The target was the addiction module toxin RelE from Thiotrichales, possibly a single domain of that protein. The site was a largely helical patch with several acidic side chains, bordered by loops and strands, and the binder was an antibody Fv with a heavy chain (HC) and a light chain (LC).

Target sequence: MWQTVTETPTFSKIADKFLDEVTKEELIEYIANNPTAGDIIQGTGGCRKLRWKRAGTGKSSGIRTIYYFYNEQNPIYLLLAYPKSVIDNITDETKNILKQSVSKLKGGML

Starting design: VH: EVQLQQSGPELEKPGASVKISCKASGYTFTVYYMNWVKQSNGKSLEWIGNIQPEDGQASYNQKFKGRATLTVDKSSSTAYMQLKSLTSEDSAVYYCARFGFKPSYRHYWGQGTTLTVSS VL: DIQMTQSPASLSASVGETVTITCRASKNINSNVAWYQQKQGKSPQLLVYNANKLKEGVPSRFSGSGSGTQFSLKINSLQPEDFGSYYCQHRSRYQVTFGGGTKLEIK

The site centered on the target's helical residues between E25 and N33, with the N-terminus, N34, P35, W52 and E72 around them. Binder residues carry the prefix HC or LC and are numbered sequentially along each chain, while residues without a prefix belong to the target. All structures and binding effects described here were computed, and experiments would be needed to confirm them. Each variant was made from, and compared with, the best design up to that point, called the template.

LC R93N replaced a CDR-L3 arginine that lay against N33, P35 and E72 and formed a salt bridge with E72. The mutation was expected to hurt binding and was dropped. The variant could not be placed on the target with confidence, so its contacts were unknown. Asparagine is short and neutral, and probably lacked the reach or charge that this position needed.

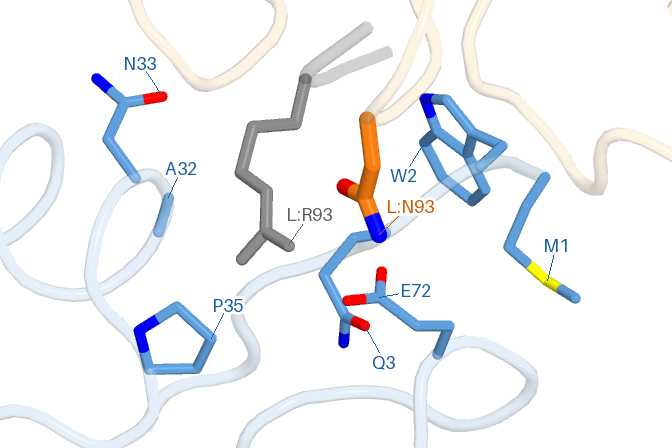
LC R93N laid onto the template's pose near N33, P35 and E72, with the old side chain in gray, the new one in orange and target residues in blue. In every panel, a dashed line is a polar contact in that particular model; only those that persist from model to model count as bonds in the text.

In CDR-H1, HC Y32H exchanged a tyrosine that hydrogen-bonded to E25 and packed against E25, E26 and E29. Computed binding went down sharply, and the tyrosine stayed. No reliable pose emerged. Histidine is aromatic too, but its smaller, more polar ring may have covered this stretch of helix poorly.

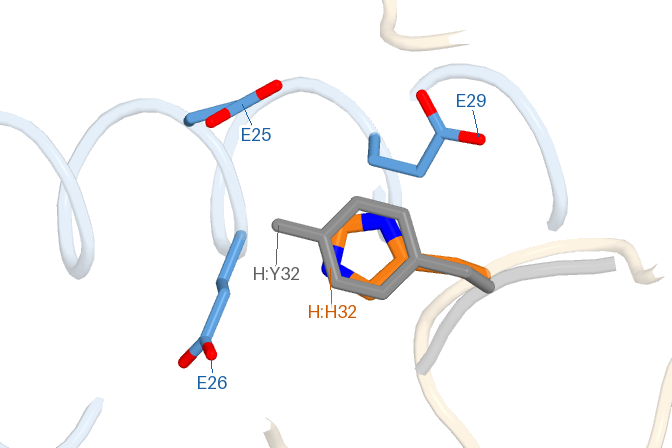
HC Y32H beside target residues E25, E26 and E29.

HC F101G removed a CDR-H3 ring that rested on Q3, T4, V5 and A32, from a residue whose backbone hydrogen-bonded to E29. This was predicted to be highly damaging and was rejected. The binding mode became uncertain. Glycine can still make backbone hydrogen bonds, so the likelier costs were the lost nonpolar packing and a more flexible loop.

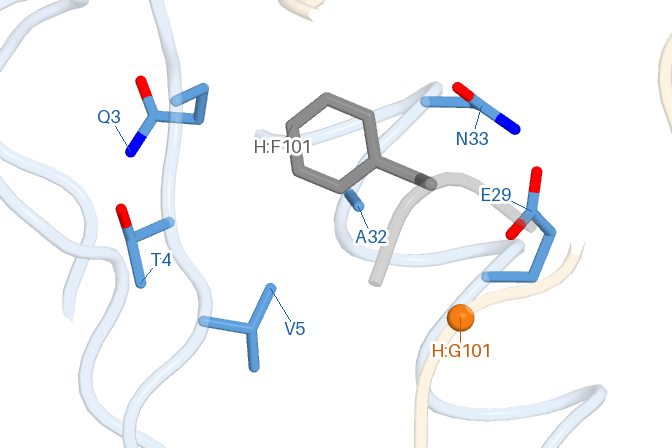
HC F101G overlaid on the template's pose, with Q3, T4, V5, E29, A32 and N33.

LC R91H altered a CDR-L3 arginine that formed a salt bridge with E29. It was computed to be unfavorable, leaving the template unchanged. The model gave no dependable arrangement for the complex. Histidine is shorter than arginine and mostly uncharged at neutral pH, which plausibly made it a poor partner for the glutamate.

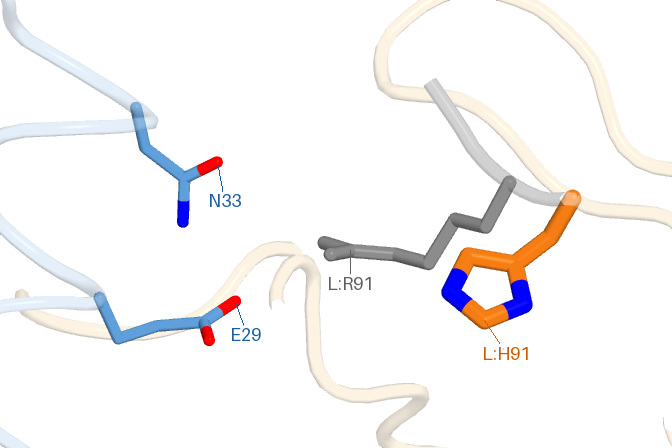
LC R91H near target residues E29 and N33.

LC R91S put a small hydroxyl-bearing side chain in place of the same salt-bridging arginine. Computed binding went down, and the mutation was not kept. Again the pose was unresolved. Serine offered polarity without length or charge, and that was apparently insufficient.

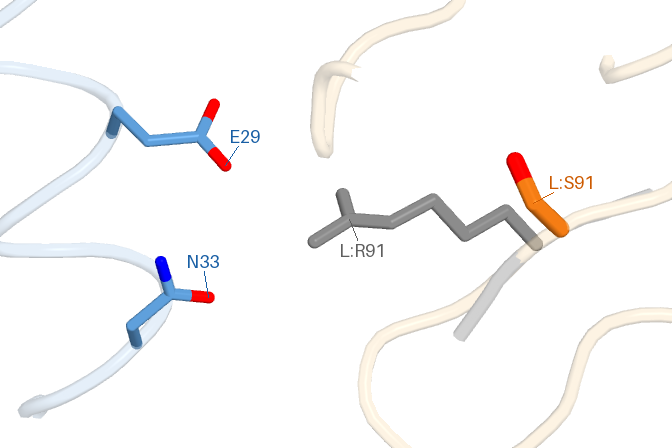
LC R91S with E29 and N33 of the target.

LC R91W swapped that arginine, and its link to E29, for a large aromatic ring. It was expected to hurt and was set aside. This variant also lacked a trustworthy pose. Since small, medium and large replacements all fell short, the position probably depended on arginine's charge or long, flexible shape more than on bulk.

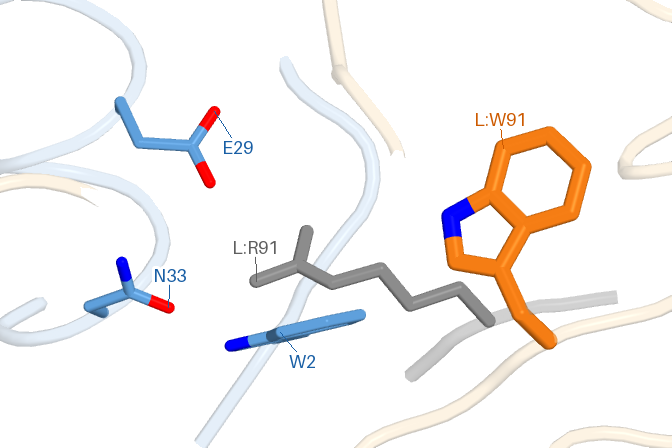
LC R91W among target residues W2, E29 and N33.

LC R93K changed the arginine that packed on N33 and P35 and paired with E72. The mutation was predicted to be advantageous, and the variant became the template. The lysine only grazed A32 and E72, and elsewhere HC R106 lost its salt bridge with E21. These sparser contacts did not explain the gain. Taken with the asparagine result, it suggested that a long, positive side chain mattered here even without a steady salt bridge to E72.

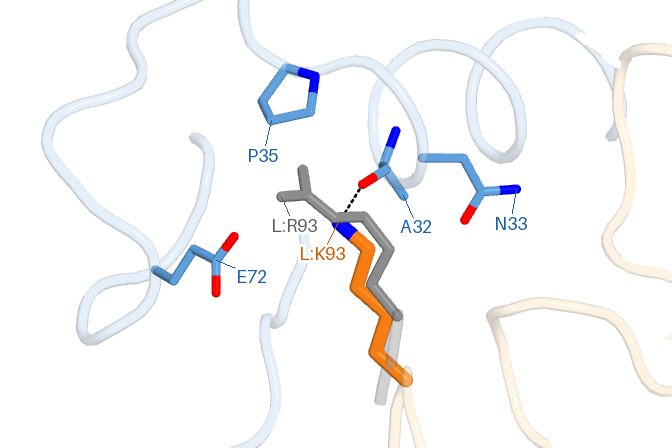
LC R93K next to A32, N33, P35 and E72.

LC N32W enlarged a CDR-L1 residue that had touched W2 in the starting design but had no steady target contact in the current template. It was computed to be strongly unfavorable and was discarded. No convincing complex was obtained. The indole may have crowded the target's N-terminus or the neighboring binder loops, although the cause could not be seen directly.

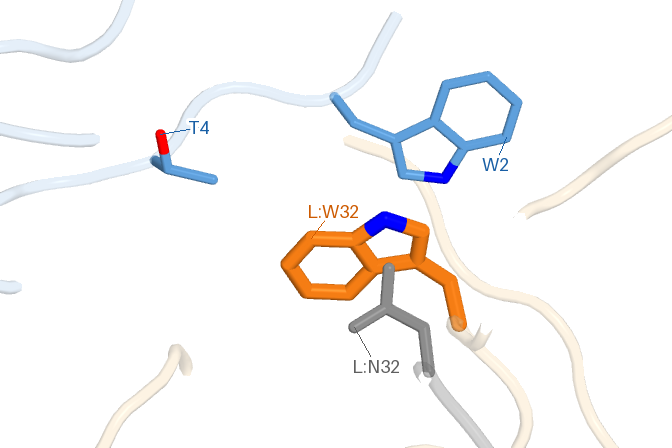
LC N32W near target residues W2 and T4.

LC Y94N replaced a CDR-L3 tyrosine that hydrogen-bonded to E72 in the template. The change was predicted to be tolerated, with no clear gain, so the tyrosine was retained. Asparagine made no lasting contact with the target. The bond to E72 therefore seemed to contribute little, as is common for polar contacts that compete with water.

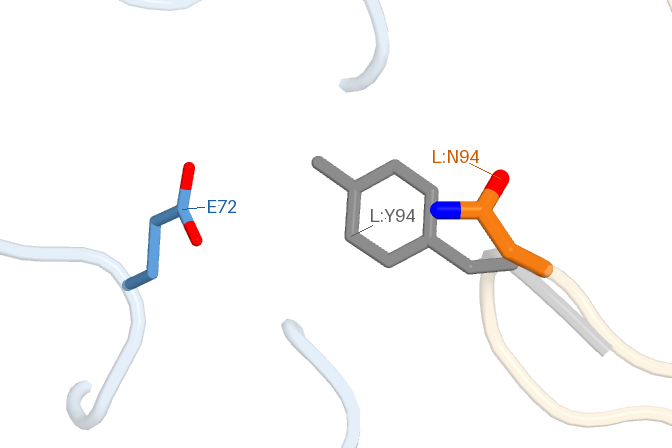
LC Y94N and target residue E72.

LC K93T shortened the lysine that lightly touched A32 and E72. Computed binding went down steeply, and the lysine remained. The variant's placement on the target was uncertain. Threonine, like asparagine, is short and neutral, which strengthened the inference that length, positive charge or both were needed at this position, however faint the lysine's contacts looked.

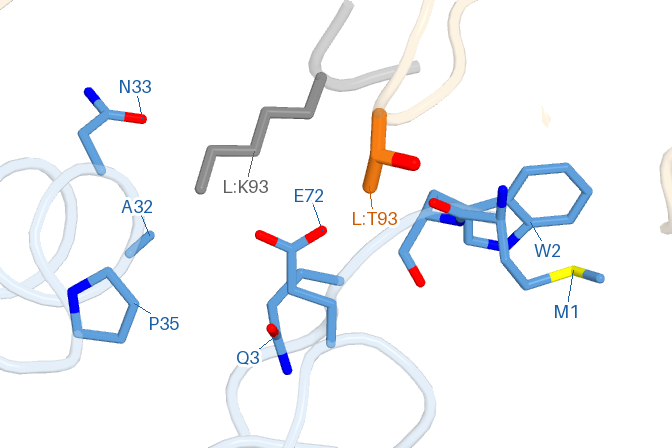
LC K93T laid onto the template's pose, with target residues including A32, N33, P35 and E72.

HC G100S added a small side chain to a CDR-H3 glycine that just brushed E29. It was expected to help and was carried forward. The serine also made only slight contact with E29 in this model, so the immediate contacts left the gain unexplained. Later models containing it showed a hydrogen bond to E29, suggesting that the hydroxyl could engage the glutamate. Replacing glycine may also have steadied the loop.

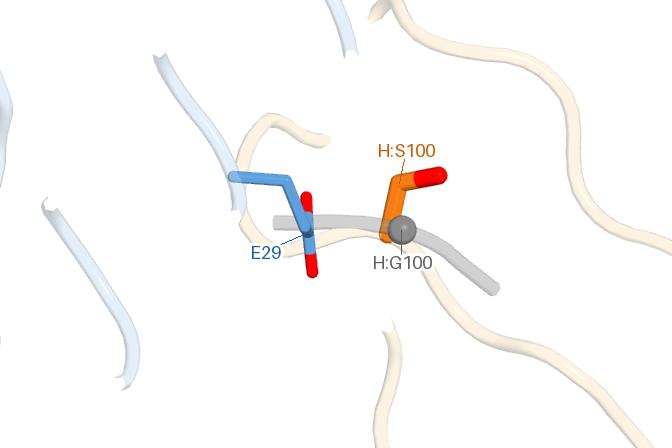
HC G100S beside target residue E29.

HC Q52N took one methylene out of a CDR-H2 glutamine that hydrogen-bonded to N34 and to the backbone of N33. This was computed to be strongly favorable, and the variant became the template. Asparagine kept both bonds, while nearby HC E54 gained a hydrogen bond to Y30 and packing against Y30 and N34. HC F101 lost its contact with T4, and HC K102 its salt bridge with E7. The shorter amide probably let CDR-H2 settle closer to the end of the helix, bringing a neighboring residue into the interface.

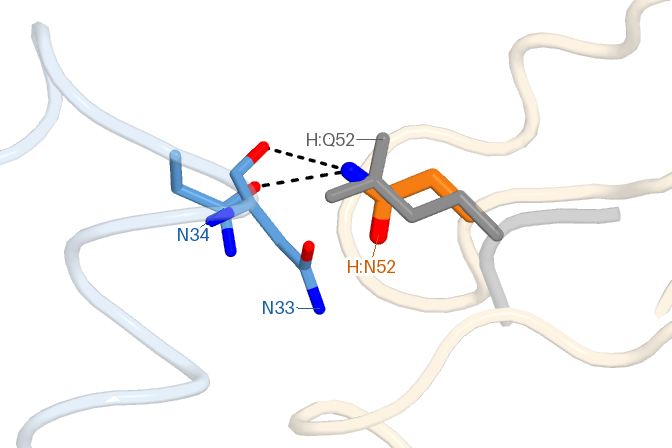
HC Q52N with target residues N33 and N34.

HC Y32M substituted a flexible, nonpolar chain for the tyrosine, which in this template packed on E26 and E29. It was predicted to be very damaging and was rejected. Methionine held on to E29 alone. CDR-H3 contacts also shifted: HC F101 left I28 and touched Q3, and HC K102 gained a backbone hydrogen bond to E29. Tyrosine had no bond to E25 in this template, so the histidine and methionine results together pointed to its broad ring as the likely asset.

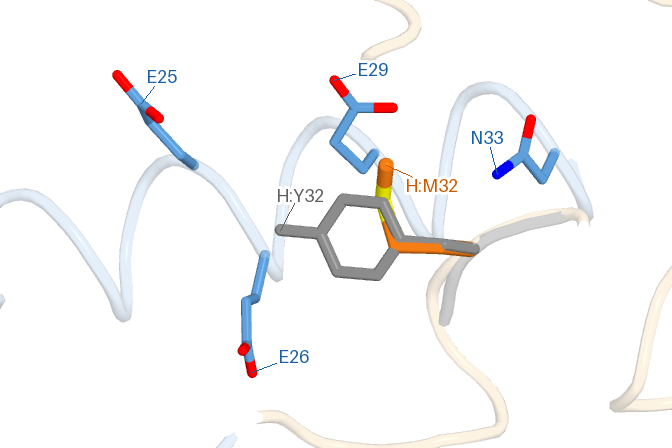
HC Y32M near E25, E26, E29 and N33.

HC Y105L replaced a CDR-H3 tyrosine that lay against E25. Computed binding stayed about level, and the template was left as it was. Leucine made only marginal contact with E25. That loosening had little apparent cost, so this ring was probably a minor part of the interface.

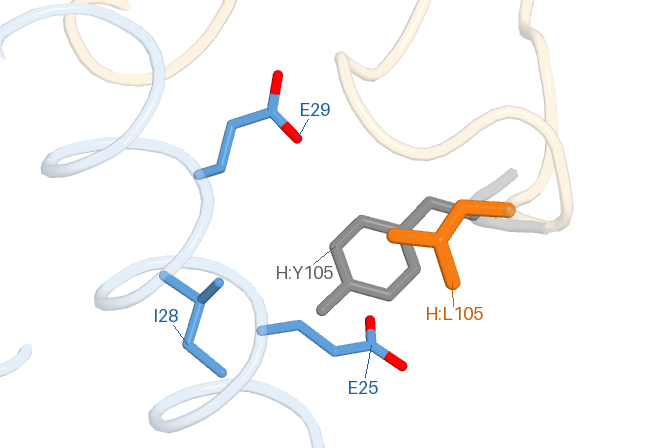
HC Y105L alongside target residues E25, I28 and E29.

HC F101K introduced a charge where phenylalanine packed on V5, I28, E29 and A32 and made a backbone hydrogen bond to E29. The mutation was expected to hurt and was not adopted. Lysine preserved the backbone bond, packed on W2, E29 and A32, and hydrogen-bonded to N33, while HC K102 regained its salt bridge with E7. However, the contacts with V5 and I28 disappeared, as did the bond from LC K93 to the A32 backbone and the packing of LC Y94 on E72. New polar contacts apparently could not make up for uncovering a hydrophobic patch, in keeping with the glycine result.

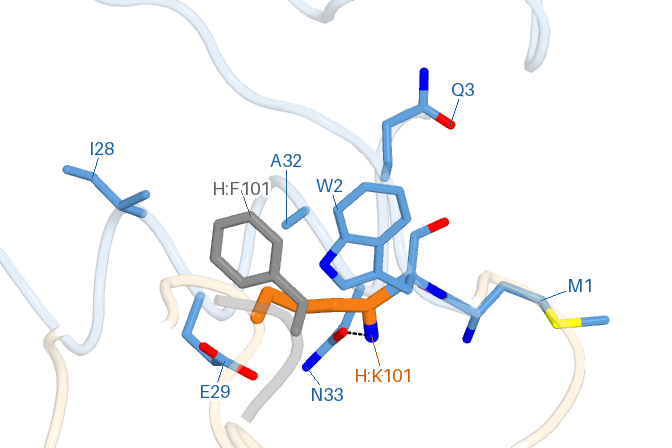
HC F101K among target residues including W2, I28, E29, A32 and N33.

HC T30R lengthened a CDR-H1 residue that had no steady contact with the target. It was predicted to be tolerated but brought no clear benefit, and threonine stayed. The arginine skimmed Y30 and W52, while HC S100 lost its hydrogen bond to E29 and LC Y94 its packing on E72. The light new contacts were either too small to matter or offset by those losses.

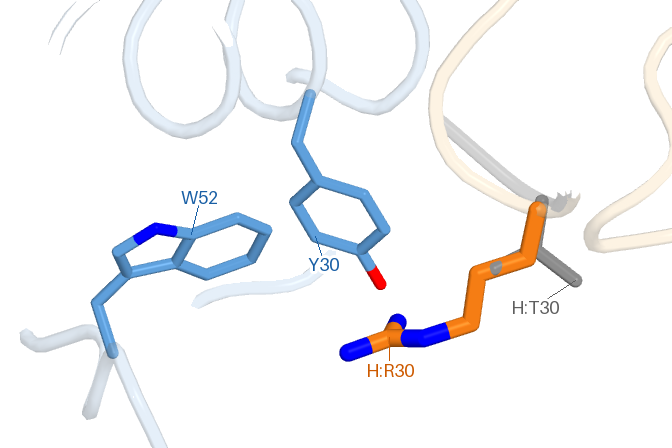
HC T30R near target residues Y30 and W52.

HC P103A changed a CDR-H3 proline that had no persistent target contact. It was computed to be unfavorable, and the proline was kept. Alanine stayed clear of the target too, but HC F101 lost V5 and I28 and picked up Q3. HC K102 gained packing on I28 and a backbone bond to E29, and HC T28 lost its backbone bond to E26. Proline restricts backbone geometry, and it probably held the loop so that HC F101 met the hydrophobic patch.

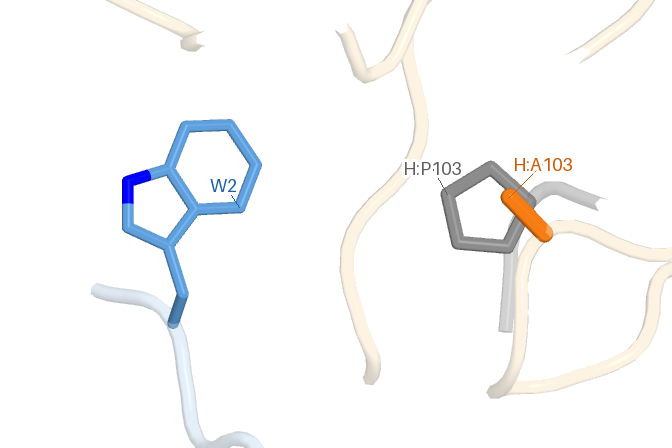
HC P103A with target residue W2.

LC S92T added a methyl group to a CDR-L3 serine that made glancing contact with M1 and W2. The predicted effect on binding was essentially neutral, so serine was retained. Threonine packed against M1, but a contact with a chain terminus, which is often mobile, may have been worth little.

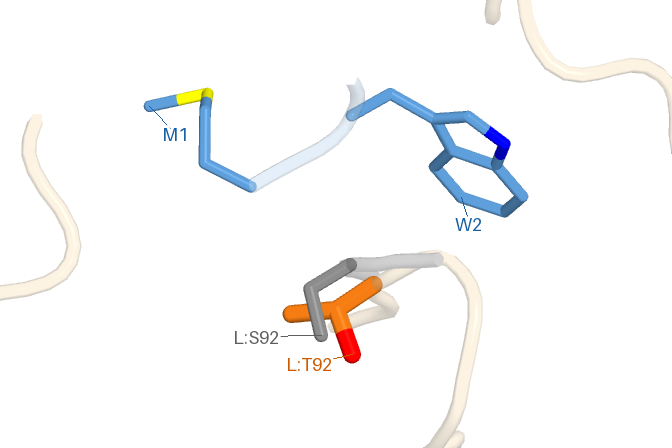
LC S92T beside target residues M1 and W2.

The best design overall combined LC R93K, HC G100S and HC Q52N. Its computed binding was far better than that of the starting design, and its interface was predicted with confidence.

Final design: VH: EVQLQQSGPELEKPGASVKISCKASGYTFTVYYMNWVKQSNGKSLEWIGNINPEDGQASYNQKFKGRATLTVDKSSSTAYMQLKSLTSEDSAVYYCARFSFKPSYRHYWGQGTTLTVSS VL: DIQMTQSPASLSASVGETVTITCRASKNINSNVAWYQQKQGKSPQLLVYNANKLKEGVPSRFSGSGSGTQFSLKINSLQPEDFGSYYCQHRSKYQVTFGGGTKLEIK

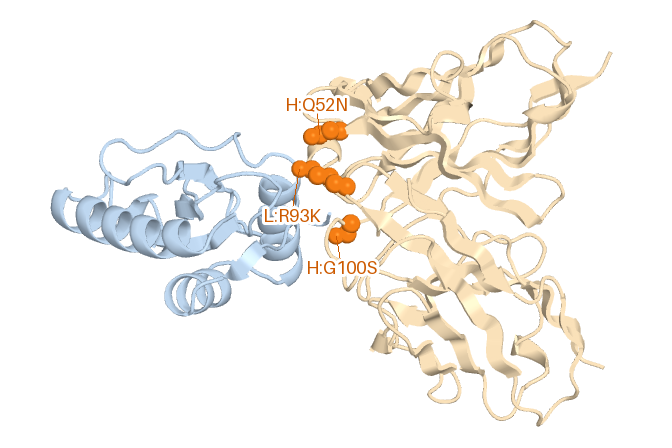
The whole final complex, with the target in pale blue, the binder in pale orange and the side chains that differ from the start as orange spheres.

The predictions favored a binder that covered the target's helix with aromatic rings and met its end with compact polar groups. HC 101 was best as phenylalanine, lying on V5, I28, E29 and A32, with proline at HC 103 probably holding it there. HC 32 called for tyrosine across E26 and E29. Asparagine at HC 52 bonded to N33 and N34 and brought HC E54 onto Y30, and serine at HC 100 supplied a hydroxyl for E29. HC T28, HC V31 and HC Y33 also contacted the helix, but were never varied.

On the light chain, the predictions favored long, positive side chains. Lysine at LC 93 ended up bonded to the A32 backbone and packed on N33. Arginine was preferred at LC 91, although that comparison was made in the starting design, and in the final model it lay on W2 without its salt bridge to E29. HC 30, HC 105, LC 92 and LC 94 each accepted the one substitution tried, with no predicted gain. The changes to avoid, by these predictions, were giving up the rings at HC 32 or HC 101, removing the proline at HC 103, placing neutral residues at LC 91 or LC 93, and putting a bulky tryptophan at LC 32.